# Side-chain changes in a minibinder designed against a STAS/SEC14 domain-containing protein

The target was a STAS/SEC14 domain-containing protein from Sphingomonadales.

Target sequence (possibly a single domain of the protein): MLAVECDKAAGFAELTLDGAMTGDEYAKVISAIDDALQSHDKLNLVCVLRHFGPVDWSIWPKDLVFHATHRNWMKHVAIVSDMGWVEPTMKVFAPFYAAEIQCFPLAKLDEARAWARTGSITRAAD

Starting binder sequence: MSRKERLEILLEMAEEMREEAKDDPEKREFLEFIIASLRKAIESGEEDDILVAVHSFFFYWIASRN

Computed backbone of the complex, before any changes:
Amino acid sequence: MLAVECDKAAGFAELTLDGAMTGDEYAKVISAIDDALQSHDKLNLVCVLRHFGPVDWSIWPKDLVFHATHRNWMKHVAIVSDMGWVEPTMKVFAPFYAAEIQCFPLAKLDEARAWARTGSITRAAD
Amino acid sequence: MSRKERLEILLEMAEEMREEAKDDPEKREFLEFIIASLRKAIESGEEDDILVAVHSFFFYWIASRN
């Protein structure tokens, strides 16, 4: 399952991946992102990766076209996961993207949300 | 590390994955595209070429993690 919750006024979106990713789910996410980009140059993102399952390969051409036509649309990208392969993957690929990308464990989801919105880690507790 | 050096590392990784996928024609075709795109990006240094190569390989990497 891939889902999106968008705070359009704030230029913020939270994506959740929990298992398989379908072409229909991807299309809904991209539609929500396109809508938010009508009123913002860039979006702040939180990507919560709980479990990774099969990816519909038909997504690839659409994903490539989207990124080719929406360069530098991401500002802060928080990748939130406990999967051990995620952080090493991002160390390899993140340097090629203009976005600031940081990885967080699931336990620090609230820190990830705060950082994504502001670029600063804001403590929720006093 | 320069951006060119990082692309050369990606190319080496993609070539290794192509050998690992030698019995999967669909994956090999995809990796051949990625490898050709990475070589083009290394030679040209153009941002559009780099985007095509890097994002295509990132998608492949992610899709193969299941």

All structures and effects on binding described here were computed with a predictive model, and none was measured.

## 1. His55→Ile and Phe57→Trp

With His55→Ile and Phe57→Trp in binder helix 3, predicted binding was weaker, and the starting design remained the incumbent. His55 had hydrogen-bonded to the target's Asp63, His67 and Tyr97. Isoleucine lay against the same residues and target Leu64, but its side chain cannot form hydrogen bonds. Trp57 met target Phe93, as phenylalanine had. Leaving polar target groups without a partner seemed the likelier cost, although the two changes were not separated.

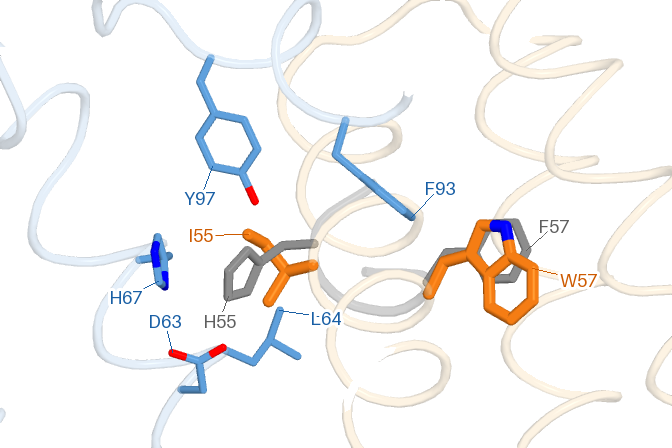
His55→Ile and Phe57→Trp, with old side chains in gray, new ones in orange, and target residues including Asp63, His67, Phe93 and Tyr97 in blue. Dashes in these pictures mark polar contacts in a single prediction; the description keeps to bonds found in a majority of the models.

## 2. Leu7→Thr, Leu10→Phe and Phe59→Tyr

The candidate carrying Leu7→Thr, Leu10→Phe and Phe59→Tyr underperformed the incumbent in silico and was set aside. In helix 1, the small, polar Thr7 only grazed target Phe96, which leucine had covered, while Phe10 added a contact with target Val92. In helix 3, Tyr59 hydrogen-bonded to the target's Asp56 backbone and reached Asp63, but left Val55 and Trp57. The lost hydrophobic packing may have outweighed these gains.

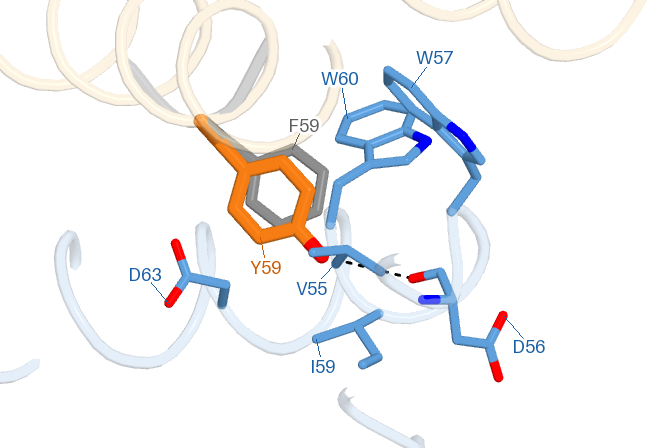
Phe59→Tyr with target Val55, Asp56, Trp57, Ile59, Trp60 and Asp63.

## 3. Arg6→Leu, Phe30→Leu and Phe58→Gly

Arg6→Leu, Phe30→Leu and Phe58→Gly, one in each helix, made the design far less likely to bind, by the model, and were dropped. In the incumbent, Arg6 rested on target Pro95 and Phe96, Phe30 on target Trp57 and Trp60, and Phe58 on target Met90 and Phe93. The candidate could not be placed reliably, so its contacts were unknown. Glycine was a plausible cause, since it removes a packed ring and tends to destabilize helices.

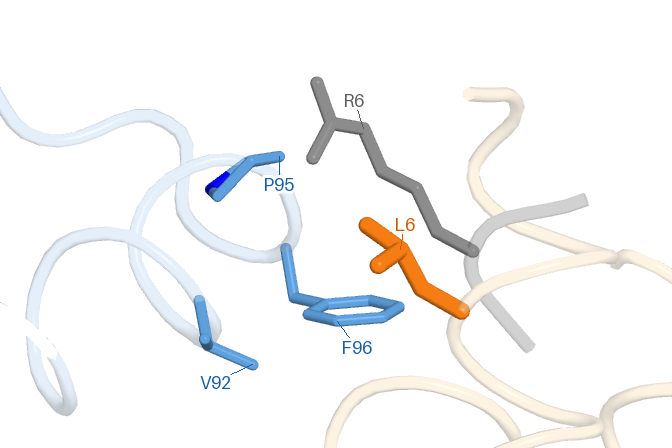
Arg6→Leu with target Val92, Pro95 and Phe96.

## 4. Val54→Ala and Phe57→Leu

Predicted binding was stronger with Val54→Ala and Phe57→Leu, and this candidate became the incumbent. Both helix 3 side chains shrank but kept their partners, Ala54 meeting target Phe96 and Leu57 target Phe93. Binder Phe33, Ile50 and Leu51 gained contacts with target Leu64, Phe96 and Tyr97, respectively, while others lapsed, including that of binder Trp61 with target Phe93. Reduced bulk may have let the helix settle better against the target's aromatic rings, but neither change could be credited alone.

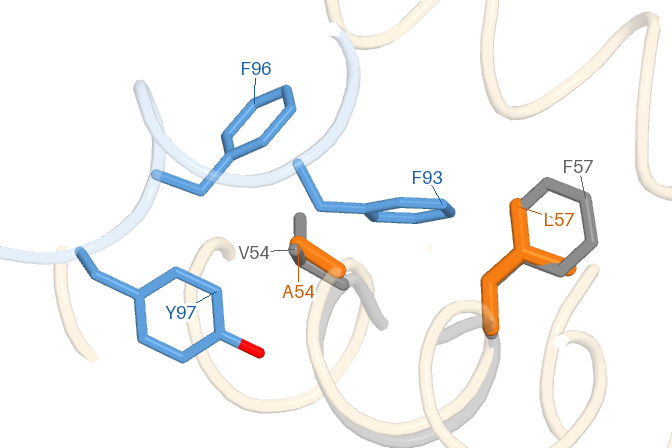
Val54→Ala and Phe57→Leu with target Phe93, Phe96 and Tyr97.

## 5. Lys27→His, Phe33→Tyr and Ala54→Leu

Combining Lys27→His, Phe33→Tyr and Ala54→Leu gave much weaker predicted binding, and the incumbent stood. In helix 2, position 27 stayed at the fringe of target Trp57, and Tyr33 kept target Trp60 but lost Leu64. Leu54 touched target Phe93 as well as Phe96, yet the neighboring binder His55 lost its hydrogen bond to target Asp63. A larger residue at 54 may have displaced helix 3, though the added hydroxyl at 33 could also have contributed.

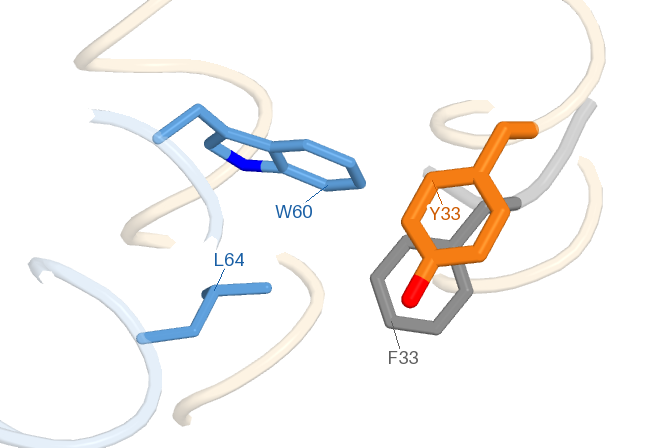
Phe33→Tyr with target Trp60 and Leu64.

## 6. Phe33→Trp, Ile50→Val and Arg65→Gln

Phe33→Trp, Ile50→Val and Arg65→Gln left predicted binding about the same and were not adopted. Trp33 still covered target Trp60 and Leu64, and Val50 still met target Phe96. At the end of helix 3, Gln65 retained target Trp85 but lost Phe52. The changes at 33 and 50 preserved both hydrophobic character and partners, which probably explained the tolerance.

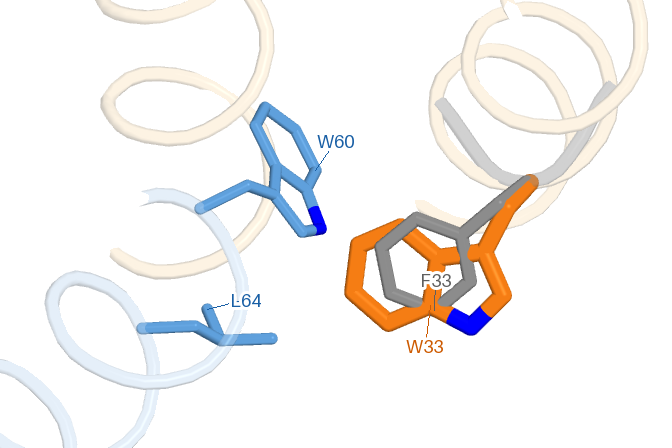
Phe33→Trp with target Trp60 and Leu64.

## 7. Glu47→Asp and Phe58→Trp

The pair Glu47→Asp and Phe58→Trp underperformed by a wide margin in silico and was discarded. Either acid at position 47 only brushed target Arg71. Phe58, however, had nestled among target Thr89, Met90 and Phe93, and tryptophan retained only Phe93. The larger indole ring probably did not fit the space that the phenyl ring had occupied.

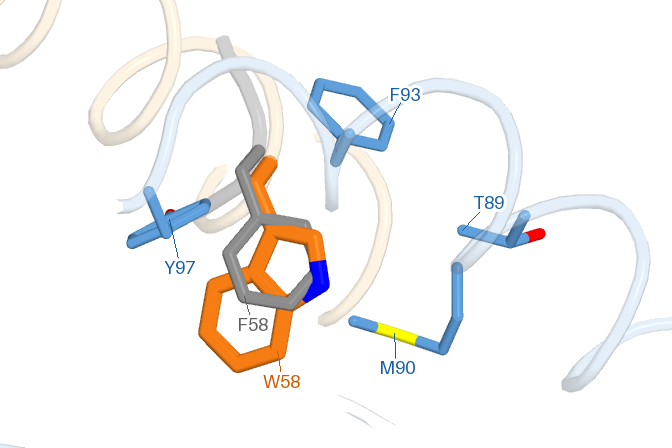
Phe58→Trp with target Thr89, Met90, Phe93 and Tyr97.

## 8. Leu10→Lys, Phe30→Tyr and His55→Lys

By the model, the candidate with Leu10→Lys, Phe30→Tyr and His55→Lys was far less likely to bind, and it was not kept. No dependable arrangement of the complex emerged, leaving only the former contacts as a guide. Lys10 put a charge where leucine had covered target Phe93 and Phe96, and Tyr30 added a hydroxyl to a ring that had met target Trp57 and Trp60. Lys55 could in principle pair with target Asp63, but a flexible amine would be unlikely to reproduce the hydrogen-bond geometry of histidine.

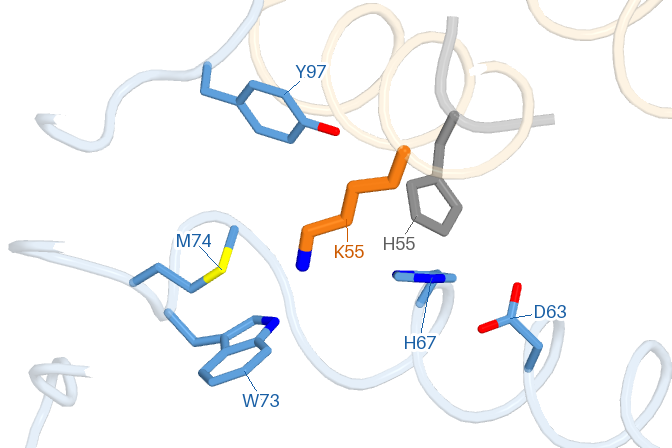
His55→Lys with target residues including Asp63, His67 and Tyr97.

## 9. Leu7→Met and Tyr60→Phe

Together, Leu7→Met and Tyr60→Phe were expected neither to help nor to hurt, so the incumbent was retained. Met7 took over leucine's contact with target Phe96, and binder Phe60 lay against target Trp57 as tyrosine had. Binder Ser56 and Phe59 gained contacts without evident benefit. Nonpolar packing appeared sufficient at both changed positions, with little role for the tyrosine hydroxyl.

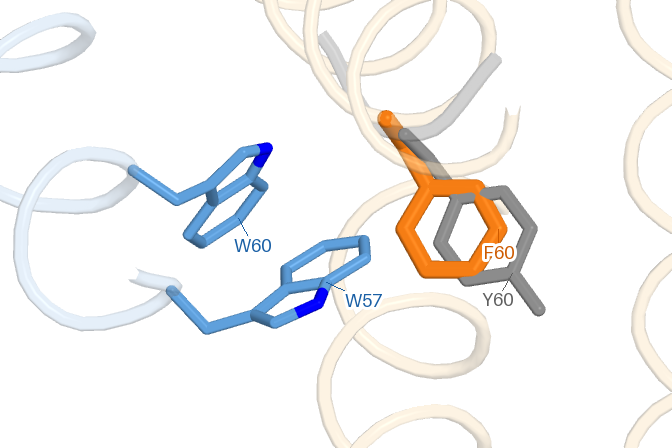
Binder Tyr60→Phe with target Trp57 and Trp60.

## 10. Asp48→Trp and Phe59→Tyr

Asp48→Trp with Phe59→Tyr weakened predicted binding, and neither was carried forward. Near the start of helix 3, Asp48 had formed a salt bridge with target Arg71, whereas tryptophan simply leaned on target Ala68 and Arg71. Tyr59 kept the partners of phenylalanine, added target Trp57 and hydrogen-bonded to the backbone of target Trp60. Losing the charge pair was a plausible cost. Tyr59 had also featured in candidate 2, however, so its hydroxyl may have been a liability despite finding a partner.

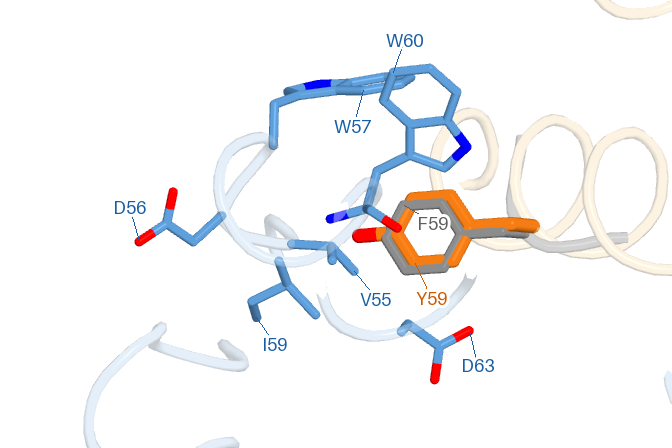
Phe59→Tyr with target residues including Trp57, Ile59, Trp60 and Asp63.

## 11. Leu7→Tyr and Leu57→Ile

After Leu7→Tyr and Leu57→Ile, predicted binding was much weaker, and the incumbent stayed. Tyr7 still met target Phe96 and Ile57 target Phe93, so their own contacts did not explain the result. Elsewhere, helix 1 gained contacts with target Lys91 and Val92, while binder Phe33 left target Trp60 and binder Ala63 left target Val55 and Trp57. The bulky tyrosine or the β-branched isoleucine may have tilted the binder away from those tryptophans.

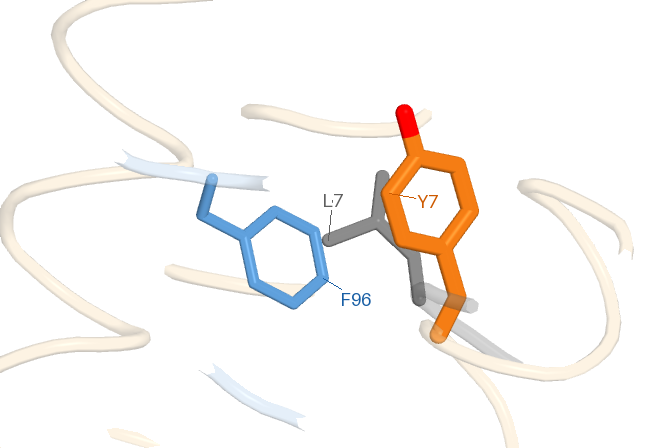
Leu7→Tyr with target Phe96.

## 12. Leu51→Ser, His55→Arg and Ser56→Phe

The helix 3 changes Leu51→Ser, His55→Arg and Ser56→Phe were expected to hurt greatly and were rejected. Ser51 gave up leucine's packing against target Arg71 and Tyr97. Arg55 formed a salt bridge with target Asp63 but lacked histidine's hydrogen bonds to target His67 and Tyr97. Phe56 spread over target Asp63, Leu64 and His67, while binder Phe33 lost target Trp60. The new charge pair and ring apparently could not replace the original fit around this polar patch.

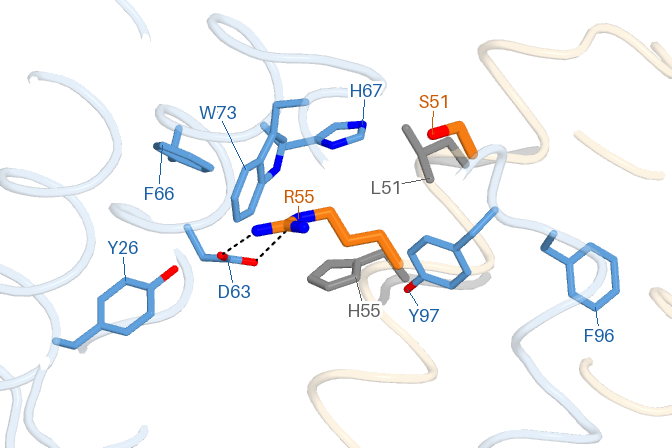
His55→Arg and Leu51→Ser with target residues including Asp63, His67 and Tyr97.

## 13. Arg6→Pro, Ser56→Met and Phe58→Trp

With Arg6→Pro, Ser56→Met and Phe58→Trp, the model judged binding far less likely, and the incumbent was unchanged. The binder's position was too uncertain to assign contacts, and each change carried a possible cost. Proline could disrupt helix 1 where arginine had met target Pro95 and Phe96. Methionine added bulk close to target Trp60 and Leu64, and Trp58 repeated the suspected misfit of candidate 7.

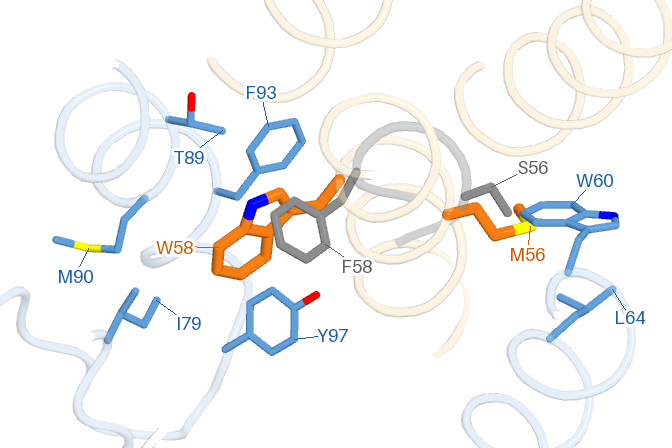
Phe58→Trp and Ser56→Met with target residues including Trp60, Leu64, Thr89, Met90 and Phe93.

## 14. Phe58→Met, Phe59→Trp and Ser64→Thr

A candidate bearing Phe58→Met, Phe59→Trp and Ser64→Thr underperformed in silico and was not retained. Met58 kept target Met90 and Phe93 but exchanged Thr89 for Tyr97. Trp59 added target Val55 and a hydrogen bond to target Asp63, and Thr64 made fuller contact with target Trp57. These contacts offered no clear explanation, although flexible methionine may have filled its site less well than a rigid ring.

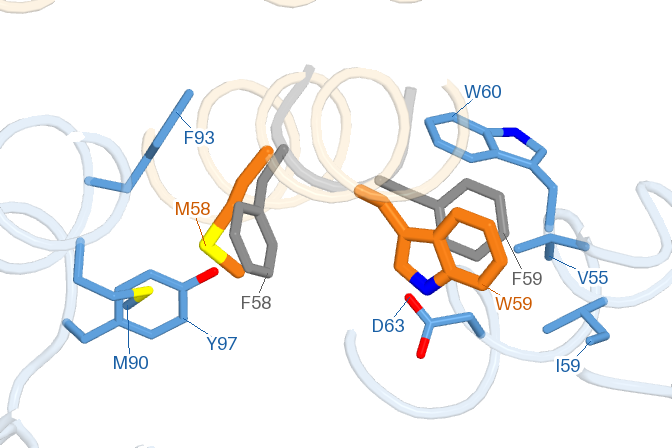
Phe59→Trp and Phe58→Met with target residues including Val55, Trp60, Asp63, Met90 and Phe93.

## 15. Glu47→Asp, Ile50→Val and Ile62→Val

The candidate with Glu47→Asp, Ile50→Val and Ile62→Val outperformed the incumbent in silico and replaced it. Each helix 3 side chain lost a carbon and kept its neighbors: Asp47 skirted target Arg71, Val50 met target Phe96, and Val62 met target Phe52 and Trp85. Binder Ser56 gained a backbone hydrogen bond with target Trp60 and contact with Leu64, and binder Phe59 regained target Val55.

Trimming may have seated the helix better, but the same gains had brought no benefit in candidate 9, so contacts explained the result only in part. The presence of Asp47 here also pointed to Trp58 as the liability in candidate 7.

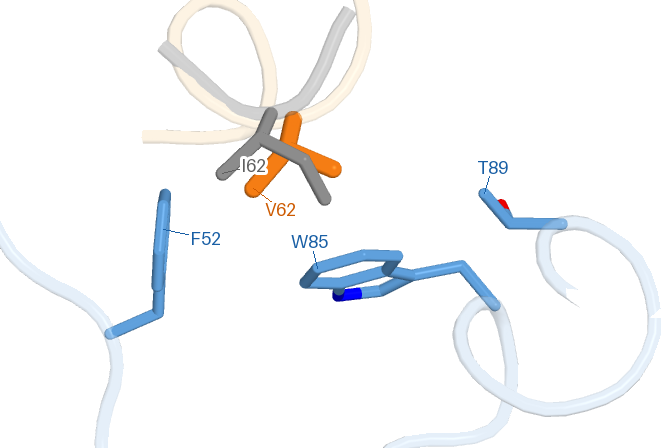
Ile62→Val with target Phe52, Trp85 and Thr89.

## 16. Ser56→Arg and Leu57→Ile

Ser56→Arg and Leu57→Ile were expected to hurt binding, and the new incumbent stood. Arg56 stayed against target Trp60 and Leu64, but the backbone hydrogen bond with Trp60 disappeared, as did the contact of binder Phe59 with target Val55. Ile57 still touched target Phe93. Either bulk at 56, as in candidates 12 and 13, or β-branching at 57, as in candidate 11, could have disturbed the fit.

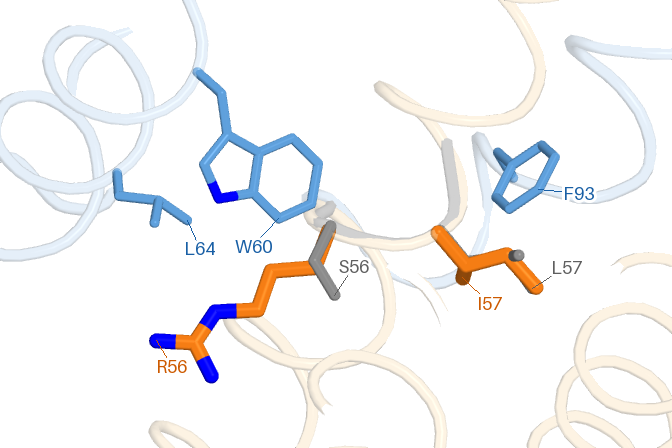
Ser56→Arg and Leu57→Ile with target Trp60, Leu64 and Phe93.

## 17. Arg3→Tyr, Leu10→Ala and Arg65→Gln

Introducing Arg3→Tyr, Leu10→Ala and Arg65→Gln made predicted binding far weaker, and the candidate was dropped. Position 3 remained peripheral, and Gln65 kept target Phe52 and Trp85. Ala10, in contrast, had no consistent partner, whereas leucine had bridged target Phe93 and Phe96. Binder Ile34 and Ser56 also lost interactions with target Trp60. Because Gln65 had been tolerated in candidate 6, the shortened side chain at 10 was the likeliest cause.

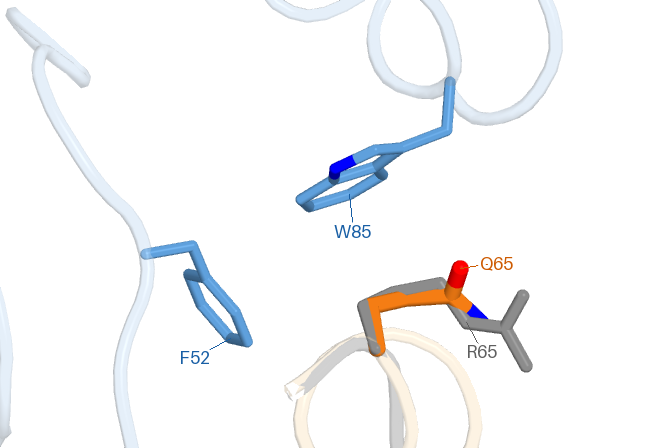
Arg65→Gln with target Phe52 and Trp85.

## 18. Val52→Ala and Leu57→Ser

Val52→Ala and Leu57→Ser left the design much less likely to bind, by the model, and were not adopted. Ala52 kept target Leu64 and added His67 and Ala68. Ser57 no longer engaged the target consistently, giving up leucine's contact with target Phe93, and binder Ile34 and Ser56 again lost interactions with target Trp60. A small polar residue was probably a poor partner for the Phe93 ring, though an effect of Ala52 could not be excluded.

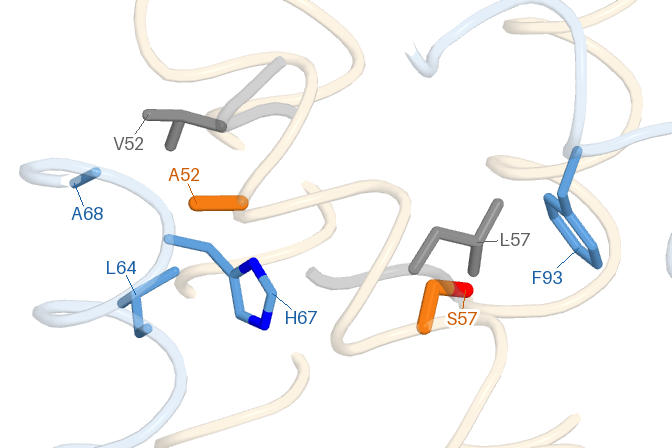
Val52→Ala and Leu57→Ser with target Leu64, His67, Ala68 and Phe93.

## The best design and what the predictions favored

Candidate 15 was the best design overall, with far stronger predicted binding than the start and a confidently modelled interface. It carried Glu47→Asp, Ile50→Val, Val54→Ala, Phe57→Leu and Ile62→Val, all of which made helix 3 side chains smaller.

Final binder sequence: MSRKERLEILLEMAEEMREEAKDDPEKREFLEFIIASLRKAIESGEDDDVLVAAHSLFFYWVASRN

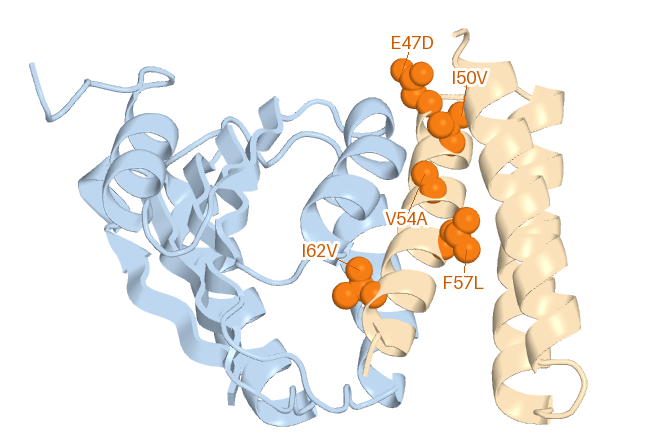
The final complex, with the target in pale blue, the binder in pale orange and side chains that differ from the start as orange spheres.

Every candidate combined changes, so preferences at single positions remained inferences. The predictions favored a largely hydrophobic helix 3, with Phe58 against target Thr89, Met90 and Phe93, Phe59 against target Val55, Ile59 and Trp60, and Leu57 against target Phe93. The other helices supported it with Leu10 over target Phe93 and Phe96 and phenylalanines at 30 and 33 beside target Trp60. The favored polar anchors were His55, hydrogen-bonded to target Asp63, His67 and Tyr97, and Asp48, paired with target Arg71.

Around these, the model preferred compact binder residues: Val50, Ala54, Ser56 and Val62. It tolerated Met7, Trp33, Phe60 and Gln65. The predictions argued against replacing binder His55, Phe58 or Phe59, adding bulk at 54 or 56, using isoleucine at 57, and placing small or polar side chains at 10 or 57.